Substitutions in a minibinder against Pseudomonas DksA

The target is a DnaK suppressor protein DksA N-terminal domain-containing protein from Pseudomonas, represented by this sequence: MTKEELLAMPAADYMNDVQLAFFRNLLLARLEELHVHYRDGKVQLESLENAADPADQAGVEEQRMFLGRSLQRDAAAIQEVKVALNDMESSYGFSVLTGEPIGLERLLVCPTAMYTVDEQNRRERHQLHLARTA

The starting design is a minibinder of 66 residues: MTTKEIFAMMTRDELEALRAQLQGEAEEVADEYDAMGDPSFEALVESLLTMHSYSRRLVIIRKLLA

In silico complex, binder last:
Amino acid sequence: MTKEELLAMPAADYMNDVQLAFFRNLLLARLEELHVHYRDGKVQLESLENAADPADQAGVEEQRMFLGRSLQRDAAAIQEVKVALNDMESSYGFSVLTGEPIGLERLLVCPTAMYTVDEQNRRERHQLHLARTA
Amino acid sequence: MTTKEIFAMMTRDELEALRAQLQGEAEEVADEYDAMGDPSFEALVESLLTMHSYSRRLVIIRKLLA
Repeated sequence: MTKEELLAMPAADYMNDVQLAFFRNLLLARLEELHVHYRDGKVQLESLENAADPADQAGVEEQRMFLGRSLQRDAAAIQEVKVALNDMESSYGFSVLTGEPIGLERLLVCPTAMYTVDEQNRRERHQLHLARTA
Repeated sequence: MTTKEIFAMMTRDELEALRAQLQGEAEEVADEYDAMGDPSFEALVESLLTMHSYSRRLVIIRKLLA
């Protein structure tokens, strides 16, 4: 099934077995991509060698922190994908805030999205407001 | 009894009140999730599972009120 065929389906078909199978395959591909990236980052981290010169060692420590944060982001993304795959039998594609459909177009760009576009915009405006008044 | 069976026994007014309560709780959990800096793996997973538990219940309520 193509993206165009998916988007042409009637609204009443939202997250039927066909659409869920499409997104399950999308999430599995994303999961594999993340596992490869994580393993590559681990190899890079393990290959770092300490330096005798203190200035050079500071650079090694900065790179170690960068790789560590990258691995943490990958691990978080992996868990988001796993939780989304677990939802396939219940509520995948529906907002965690309201239970409203997130929408196919949004999920094609971000298959682990938890909010609708409107909900995301509202939450971002609220966070911007708090930052300006703090 | 399953969550669907329990909710199916509720009146429309009770379901609407529960929906509003769950939506408020979900917003609070989402705020906590969005504010996480470098959470432990356990804290991250627990937060994600909690957020997704709200979608499961809210979808059931939405179908019953439809």

The site comprises a target helix running through Ala76, Glu80, Val83 and Asp87, loops bearing Ser90 to Pro101 and Thr112 to Tyr115, and another helix carrying Arg123. The binder meets it with its second and third helices. Residues discussed here with numbers up to 66 are the binder's, and those with higher numbers are the target's. All structures and binding effects are computed, not measured in a laboratory. Each round alters the incumbent, the best design so far.

Round 1. Following Ala30→Leu/His52→Arg/Leu58→Phe, the binder is predicted to bind less tightly. Arg52 replaces a hydrogen bond to target Asp87 with a salt bridge but leaves Val96 and Met114. Phe58 spreads over Val96 to Gly99, where leucine met only Thr98. Leu30 reaches more of the target, yet its backbone hydrogen bond to Arg123 goes, as does the contact of binder Met51 with Tyr115. The losses may outweigh the added packing.

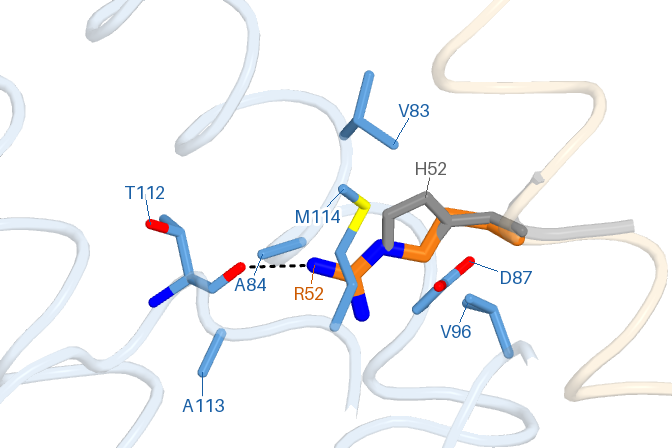
His52→Arg near target Val83, Asp87 and Met114, with the old side chain gray, the new one orange and target residues blue. In every panel, a dashed line is a polar contact in that particular model; the text follows the consensus of the predictions, so the two can differ.

Round 2. If the binder takes on Glu27→Asp/Tyr33→Lys/Asp38→Glu, its engagement with the target will likely be greatly impaired. Aspartate, a methylene shorter than glutamate, keeps the salt bridge from position 27 to target Arg123 but loses Arg122 and Leu97. Lys33 stays against Met114 without tyrosine's hydrogen bond to Glu80, while position 38 remains peripheral. Either weakened position could be responsible.

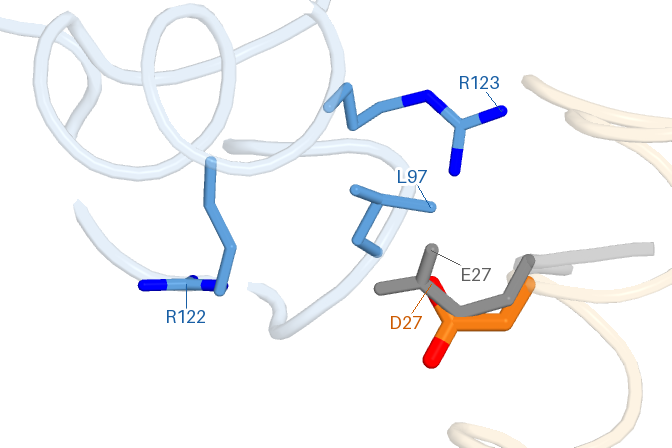
Glu27→Asp beside target Leu97, Arg122 and Arg123.

Round 3. If the binder is given Asp31→Phe/Asp34→His/Phe41→Ser, it is expected to bind about as well as before. The aspartates' salt bridges to target Arg123 disappear, and Ser41 only grazes Gln79, on which phenylalanine rested. His34 lies against Tyr115 and hydrogen bonds to it, which may compensate. The starting design remains the incumbent.

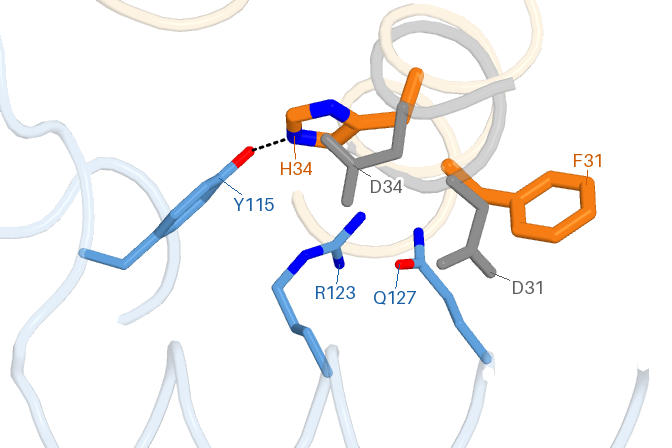
Asp34→His and Asp31→Phe with target Tyr115, Arg123 and Gln127.

Round 4. The Gln23→Arg/Tyr54→Arg/Leu58→Ala variant should, by prediction, bind far less tightly than the incumbent. It cannot be placed reliably on the target, so its contacts are unknown. In the incumbent, Leu58 rests on target Thr98, while Gln23 and Tyr54 skirt the same loop. Removing nonpolar bulk and adding charges beside Val96 and Leu97 plausibly suits this surface poorly.

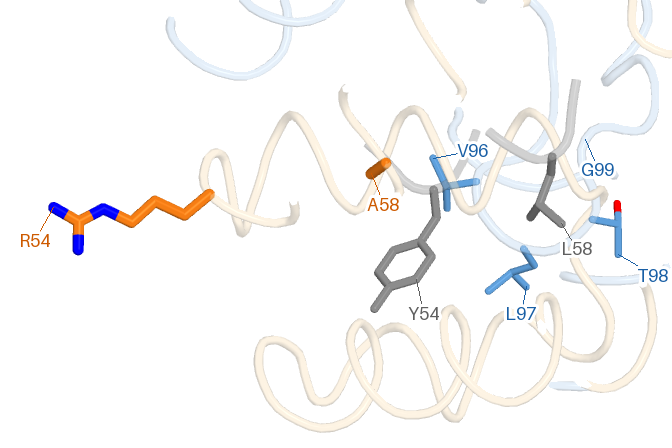
Leu58→Ala and Tyr54→Arg, laid onto the incumbent's pose, beside target Val96 to Gly99.

Round 5. Here Val45→Ile/Leu48→Phe/Arg56→Gln is examined. Predicted binding is greatly diminished, and no dependable bound structure emerges. Leu48 ordinarily sits among target Gln79, Glu80, Val83 and Met114, where a rigid ring may not fit, especially with a larger neighbor at 45. Glutamine also lacks the charge with which Arg56 pairs with Asp87.

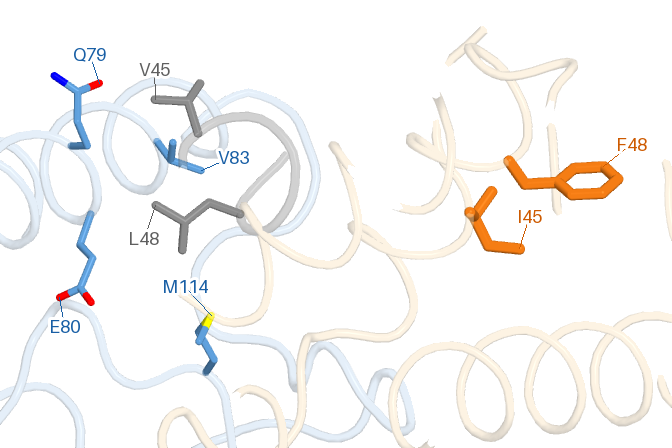
Leu48→Phe and Val45→Ile, laid onto the incumbent's pose, among target Gln79, Glu80, Val83 and Met114.

Round 6. For the binder carrying Val45→Leu/Leu49→Asp/Met51→Ala, the computed association is strongly disfavored relative to the incumbent. The variant's placement is uncertain, but the old contacts suggest reasons. Leu49 covers target Val83, a nonpolar partner that offers nothing to a carboxylate. Met51 spans Val96, Met114 and Tyr115, a patch that alanine is probably too small to cover.

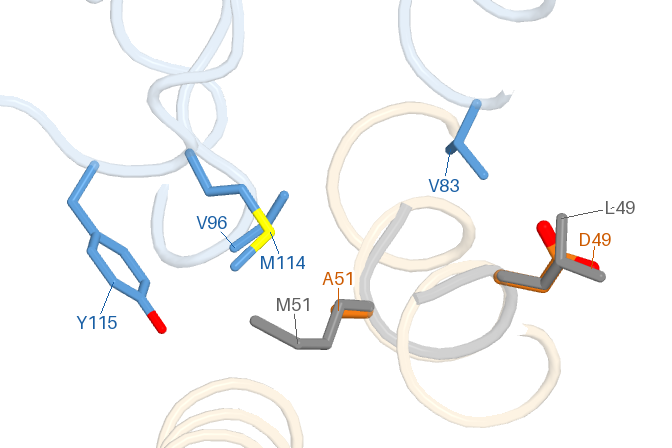
Met51→Ala and Leu49→Asp with target Val83, Val96, Met114 and Tyr115.

Round 7. Following Ala30→Ser/Ser55→Thr/Leu58→Val, the binder is predicted to bind much less tightly. Conservative as these substitutions look, they yield no trustworthy complex. In the incumbent, Ala30 lies against target Tyr115, and Ser55 hydrogen bonds to Ser91 while touching Val96. Threonine and valine both branch at the beta carbon, which could crowd the interface or weaken the third helix.

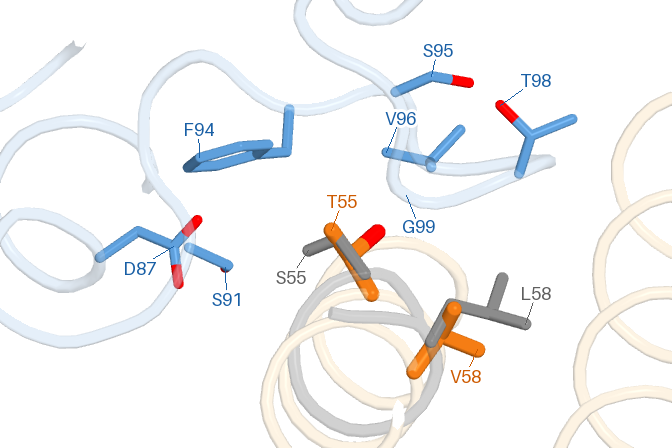
Ser55→Thr and Leu58→Val near target Ser91, Val96 and Thr98.

Round 8. If the binder takes on Glu27→Tyr/Ala30→Leu/Val59→Ile, its engagement is expected to be severely impaired. The bound arrangement is unresolved. Tyrosine cannot reproduce the salt bridges of Glu27 to target Arg122 and Arg123, and the other substitutions add bulk where Ala30 meets Tyr115 and Val59 meets Phe94 and Gly99. Crowding is one possible cause.

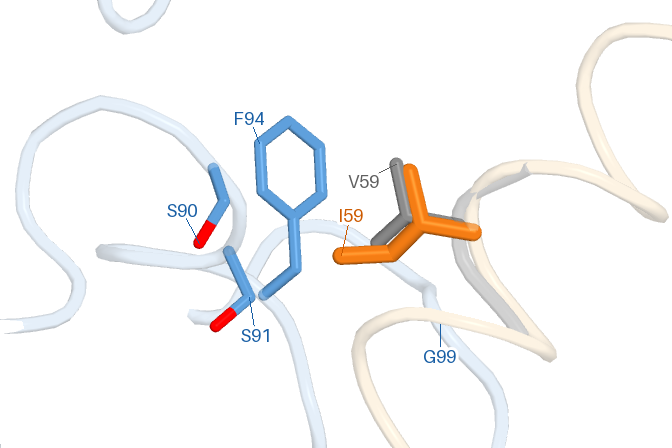
Val59→Ile beside target Ser90, Ser91, Phe94 and Gly99.

Round 9. Given Glu27→Gln/Asp34→Tyr/Met51→Trp, the binder is predicted to bind far worse. No credible geometry is available to explain this. The variant removes acids that pair with target Arg123 and puts a rigid indole where flexible methionine fits against Val96, Met114 and Tyr115. The effects of charge and size cannot be separated.

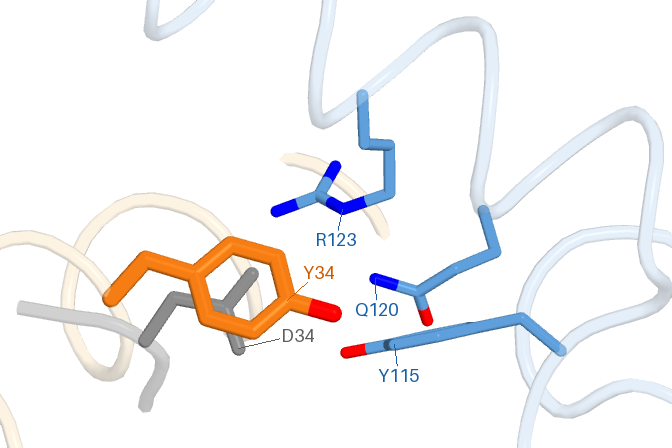
Asp34→Tyr, laid onto the incumbent's pose, near target Tyr115, Gln120 and Arg123.

Round 10. The Glu27→Gln/Asp31→Asn/Leu58→Val variant is expected to bind far less tightly than the incumbent. The amides resemble the acids in shape but carry no charge, and these positions lose their salt bridges to the target's Arg122 and Arg123 patch. Val58 merely brushes Thr98, and binder Tyr33 lets go of Glu80 and Met114. New contacts elsewhere, including Asp34 against Gln127, apparently do not compensate.

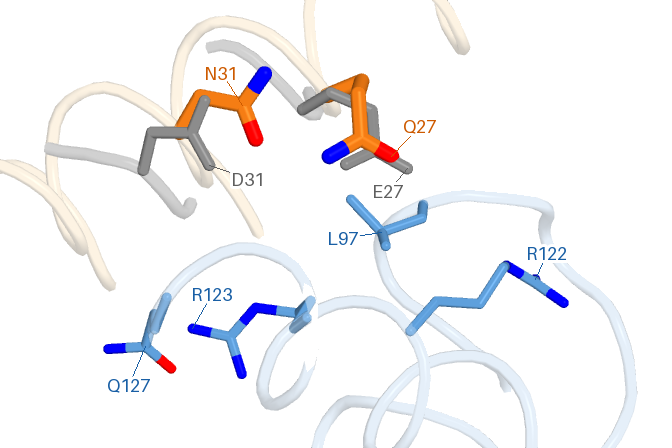
Glu27→Gln and Asp31→Asn with target Leu97, Arg122 and Arg123.

Round 11. Here Leu44→His/His52→Arg/Leu58→Phe is examined. Predicted binding is greatly enhanced, and the variant becomes the incumbent. His44 keeps leucine's contact with target Ala76 and extends to Glu80, a suitable partner for a polar ring. Arg52 forms a salt bridge with Asp87, and Phe58 covers Val96 to Gly99, although binder Tyr33 leaves Glu80 and Met114.

The substitutions at 52 and 58 also appear in round 1, with the opposite outcome. The difference therefore lies in gaining His44, avoiding Leu30, or both. Attractive contacts have to be judged together with the substitutions that accompany them.

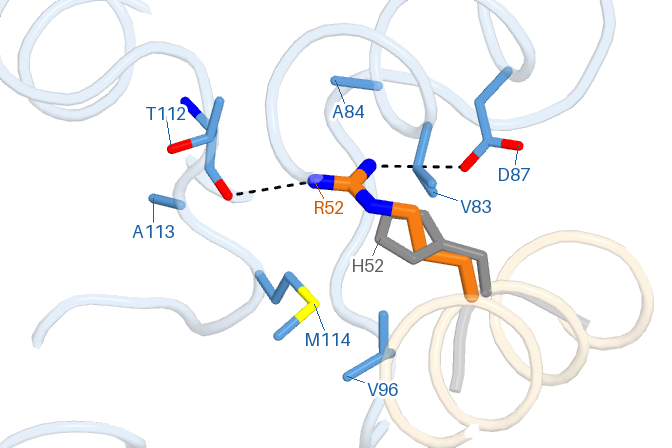
His52→Arg among target Val83, Ala84, Asp87, Thr112 and Met114.

Round 12. For the binder carrying Gln21→Glu/Glu27→Gln/Ser47→Phe, the computed association is favored over the incumbent, and all three substitutions are carried forward. Phe47 reaches target Met114, whereas serine had no lasting contact. Position 21 stays clear of the target, Gln27 gives up its salt bridges, and binder Asp31 also releases Arg123. The new nonpolar packing is a plausible source of the gain, though it is not tested alone.

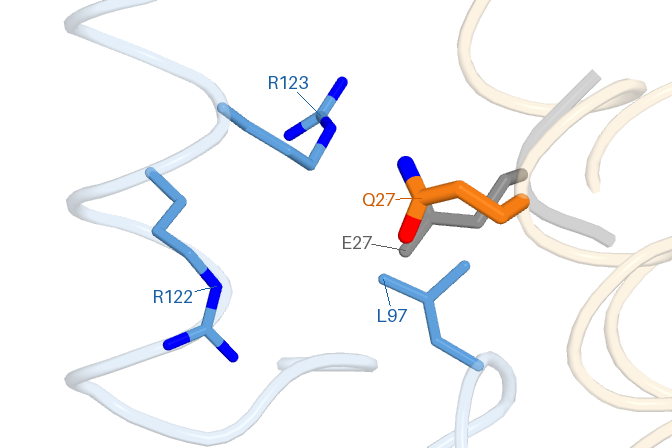
Glu27→Gln beside target Leu97, Arg122 and Arg123.

Round 13. Following Asp34→Gln/Met51→Glu/Arg62→Trp, the binder is predicted to bind far less tightly. Gln34 trades a salt bridge for hydrogen bonds to target Gln127 and the Arg123 backbone. Glu51 gains a hydrogen bond to Tyr115 but brings a charge against nonpolar Val96 and Met114, where shedding water may be costly. Trp62 loses arginine's contact with Phe94 and Pro101. Added hydrogen bonds thus need not improve a design.

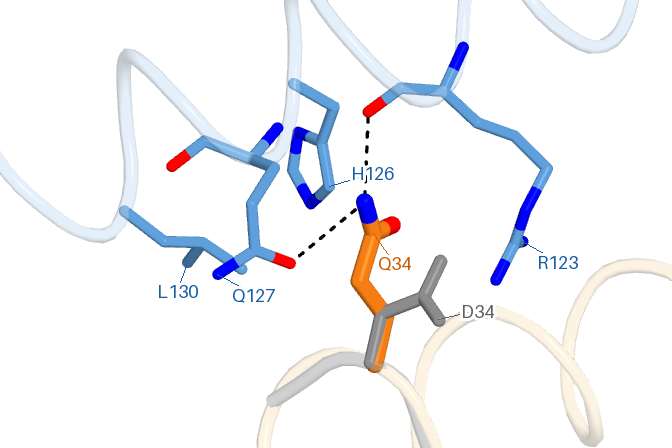
Asp34→Gln with target Arg123, His126, Gln127 and Leu130.

Round 14. If the binder takes on Gln23→Tyr/Leu48→Ile/Phe58→Tyr, its engagement is expected to be impaired. Tyr23 lacks glutamine's hydrogen bond to the backbone of target Thr98. Tyr58 gains one to the Leu97 backbone but slips off Val96, and binder Arg62 leaves Pro101. Ile48 keeps all of leucine's partners. A poorer fit along the loop is possible, but these mixed changes do not settle the cause.

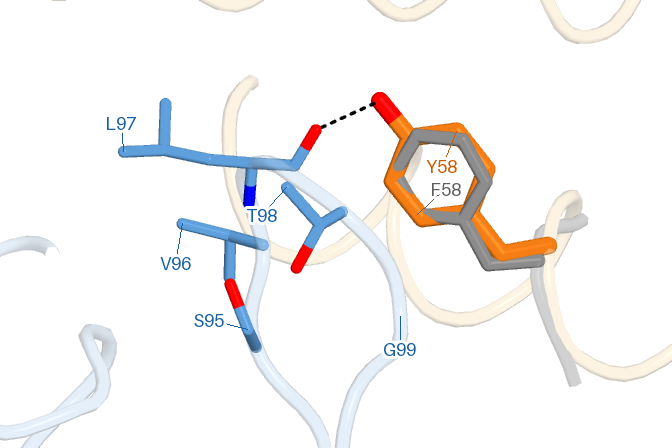
Phe58→Tyr against target Ser95 to Gly99.

Round 15. If the binder is given Glu21→Arg/Asp34→Glu/Arg52→His, its predicted binding is about the same, and the incumbent stays. Position 21 is still out of contact, and Glu34 preserves the salt bridge to target Arg123, which binder Asp31 rejoins. His52 leaves Met114 and holds Asp87 by a hydrogen bond instead of a salt bridge. In this company, arginine at 52 appears dispensable.

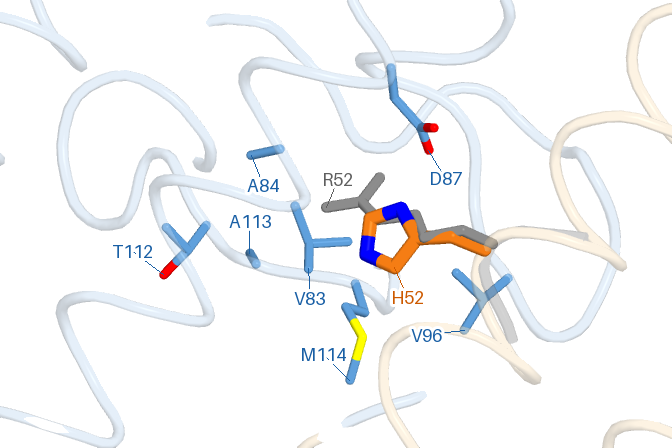
Arg52→His near target Val83, Asp87 and Met114.

Round 16. The Leu48→Lys/Leu49→Arg/Ser55→Thr variant should, as modelled, bind far less tightly than the incumbent. Lys48 forms a salt bridge with target Glu80 but abandons Gln79 and Val83, and binder His44 and Val45 lose their hold on that helix. Arg49 finds no stable partner, while Thr55 loses serine's hydrogen bond to Ser91. The new charge pair seems a poor exchange for the close fit it accompanies the loss of.

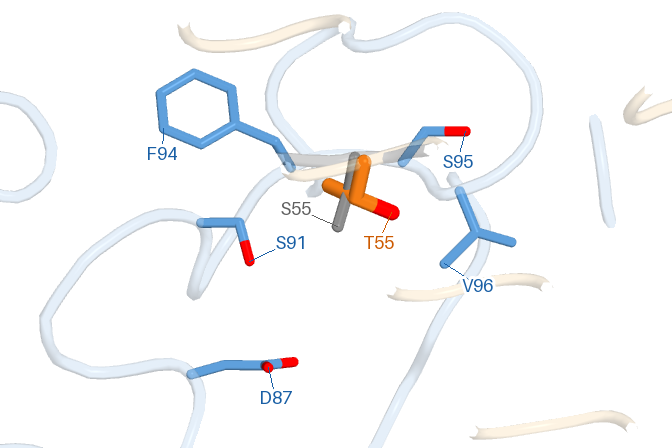
Ser55→Thr beside target Ser91, Phe94 and Val96.

Round 17. Here Ala26→Arg/Arg56→Tyr/Phe58→Ile is examined. Computed binding is sharply diminished, leaving the binder's position in doubt. Arginine may be too large where Ala26 meets target Leu97, tyrosine cannot keep the salt bridge to Asp87, and isoleucine offers the loop less surface than phenylalanine does.

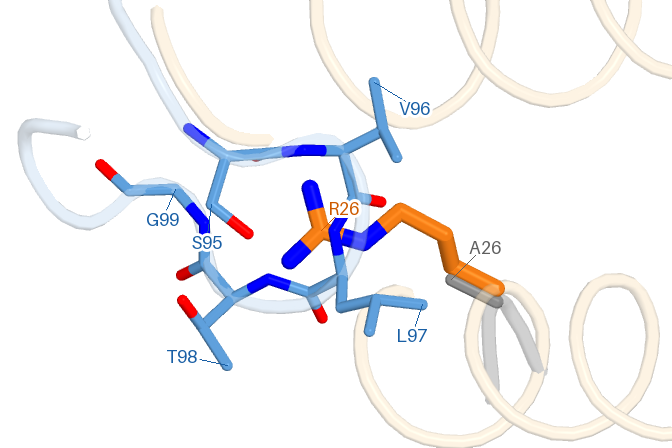
Ala26→Arg, laid onto the incumbent's pose, beside target Ser95 to Gly99.

Round 18. For the binder carrying Ala30→Gly/Leu49→Met/Phe58→Ala, the predicted association is strongly disfavored. Ala58 only skims the target loop that phenylalanine covered, and binder Gln23 and Ala26 detach from Thr98 and Leu97. Positions 30 and 49 make little contact before or after. Loss of the ring is a reasonable explanation, although glycine may also loosen the second helix.

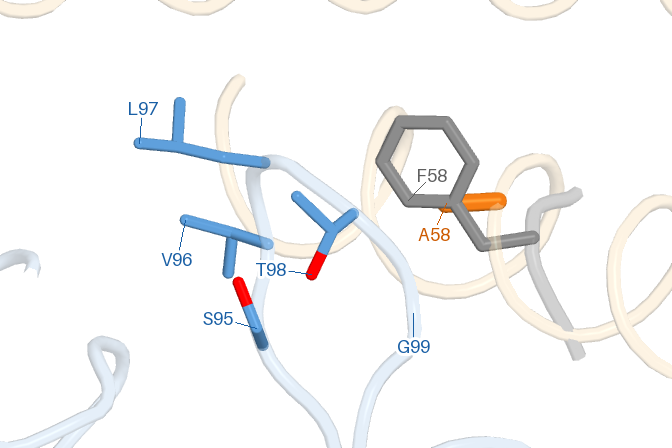
Phe58→Ala against target Ser95 to Gly99.

The best design is the incumbent from round 12, which is predicted to bind far better than the start and has a confidently modelled interface. It carries Gln21→Glu/Glu27→Gln/Leu44→His/Ser47→Phe/His52→Arg/Leu58→Phe.

Its sequence is: MTTKEIFAMMTRDELEALRAELQGEAQEVADEYDAMGDPSFEAHVEFLLTMRSYSRRFVIIRKLLA

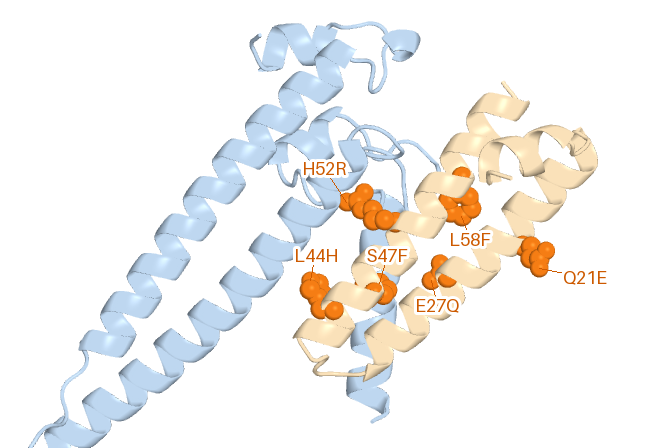
The final complex, with the target pale blue, the binder pale orange and the side chains that differ from the start as orange spheres.

The predictions favor a binder whose third helix carries most of the interface, though each preference is inferred from substitutions made in groups. Its central contacts are nonpolar: Phe47 and Leu48 against target Met114, Leu48 also against Val83, Met51 against Val96, and Phe58 across Val96 to Gly99. Polar partners accompany them, with His44 hydrogen bonding to Glu80, a small Ser55 to Ser91, and Arg56 joining arginine or histidine at 52 to hold Asp87. At the ends, Phe41 and Val45 meet Gln79, while Val59 and Arg62 meet Phe94.

On the second helix, the favored design has Gln23 bonded to the backbone of target Thr98, small residues at 26 and 30, and an acid at 34 facing Arg123. The charge at 27 can be spared in this setting. The predictions disfavor variants that put charges at 48, 49 or 51, bulk at 26 or 30, threonine at 55, a neutral residue at 56, or a small or beta-branched residue at 58.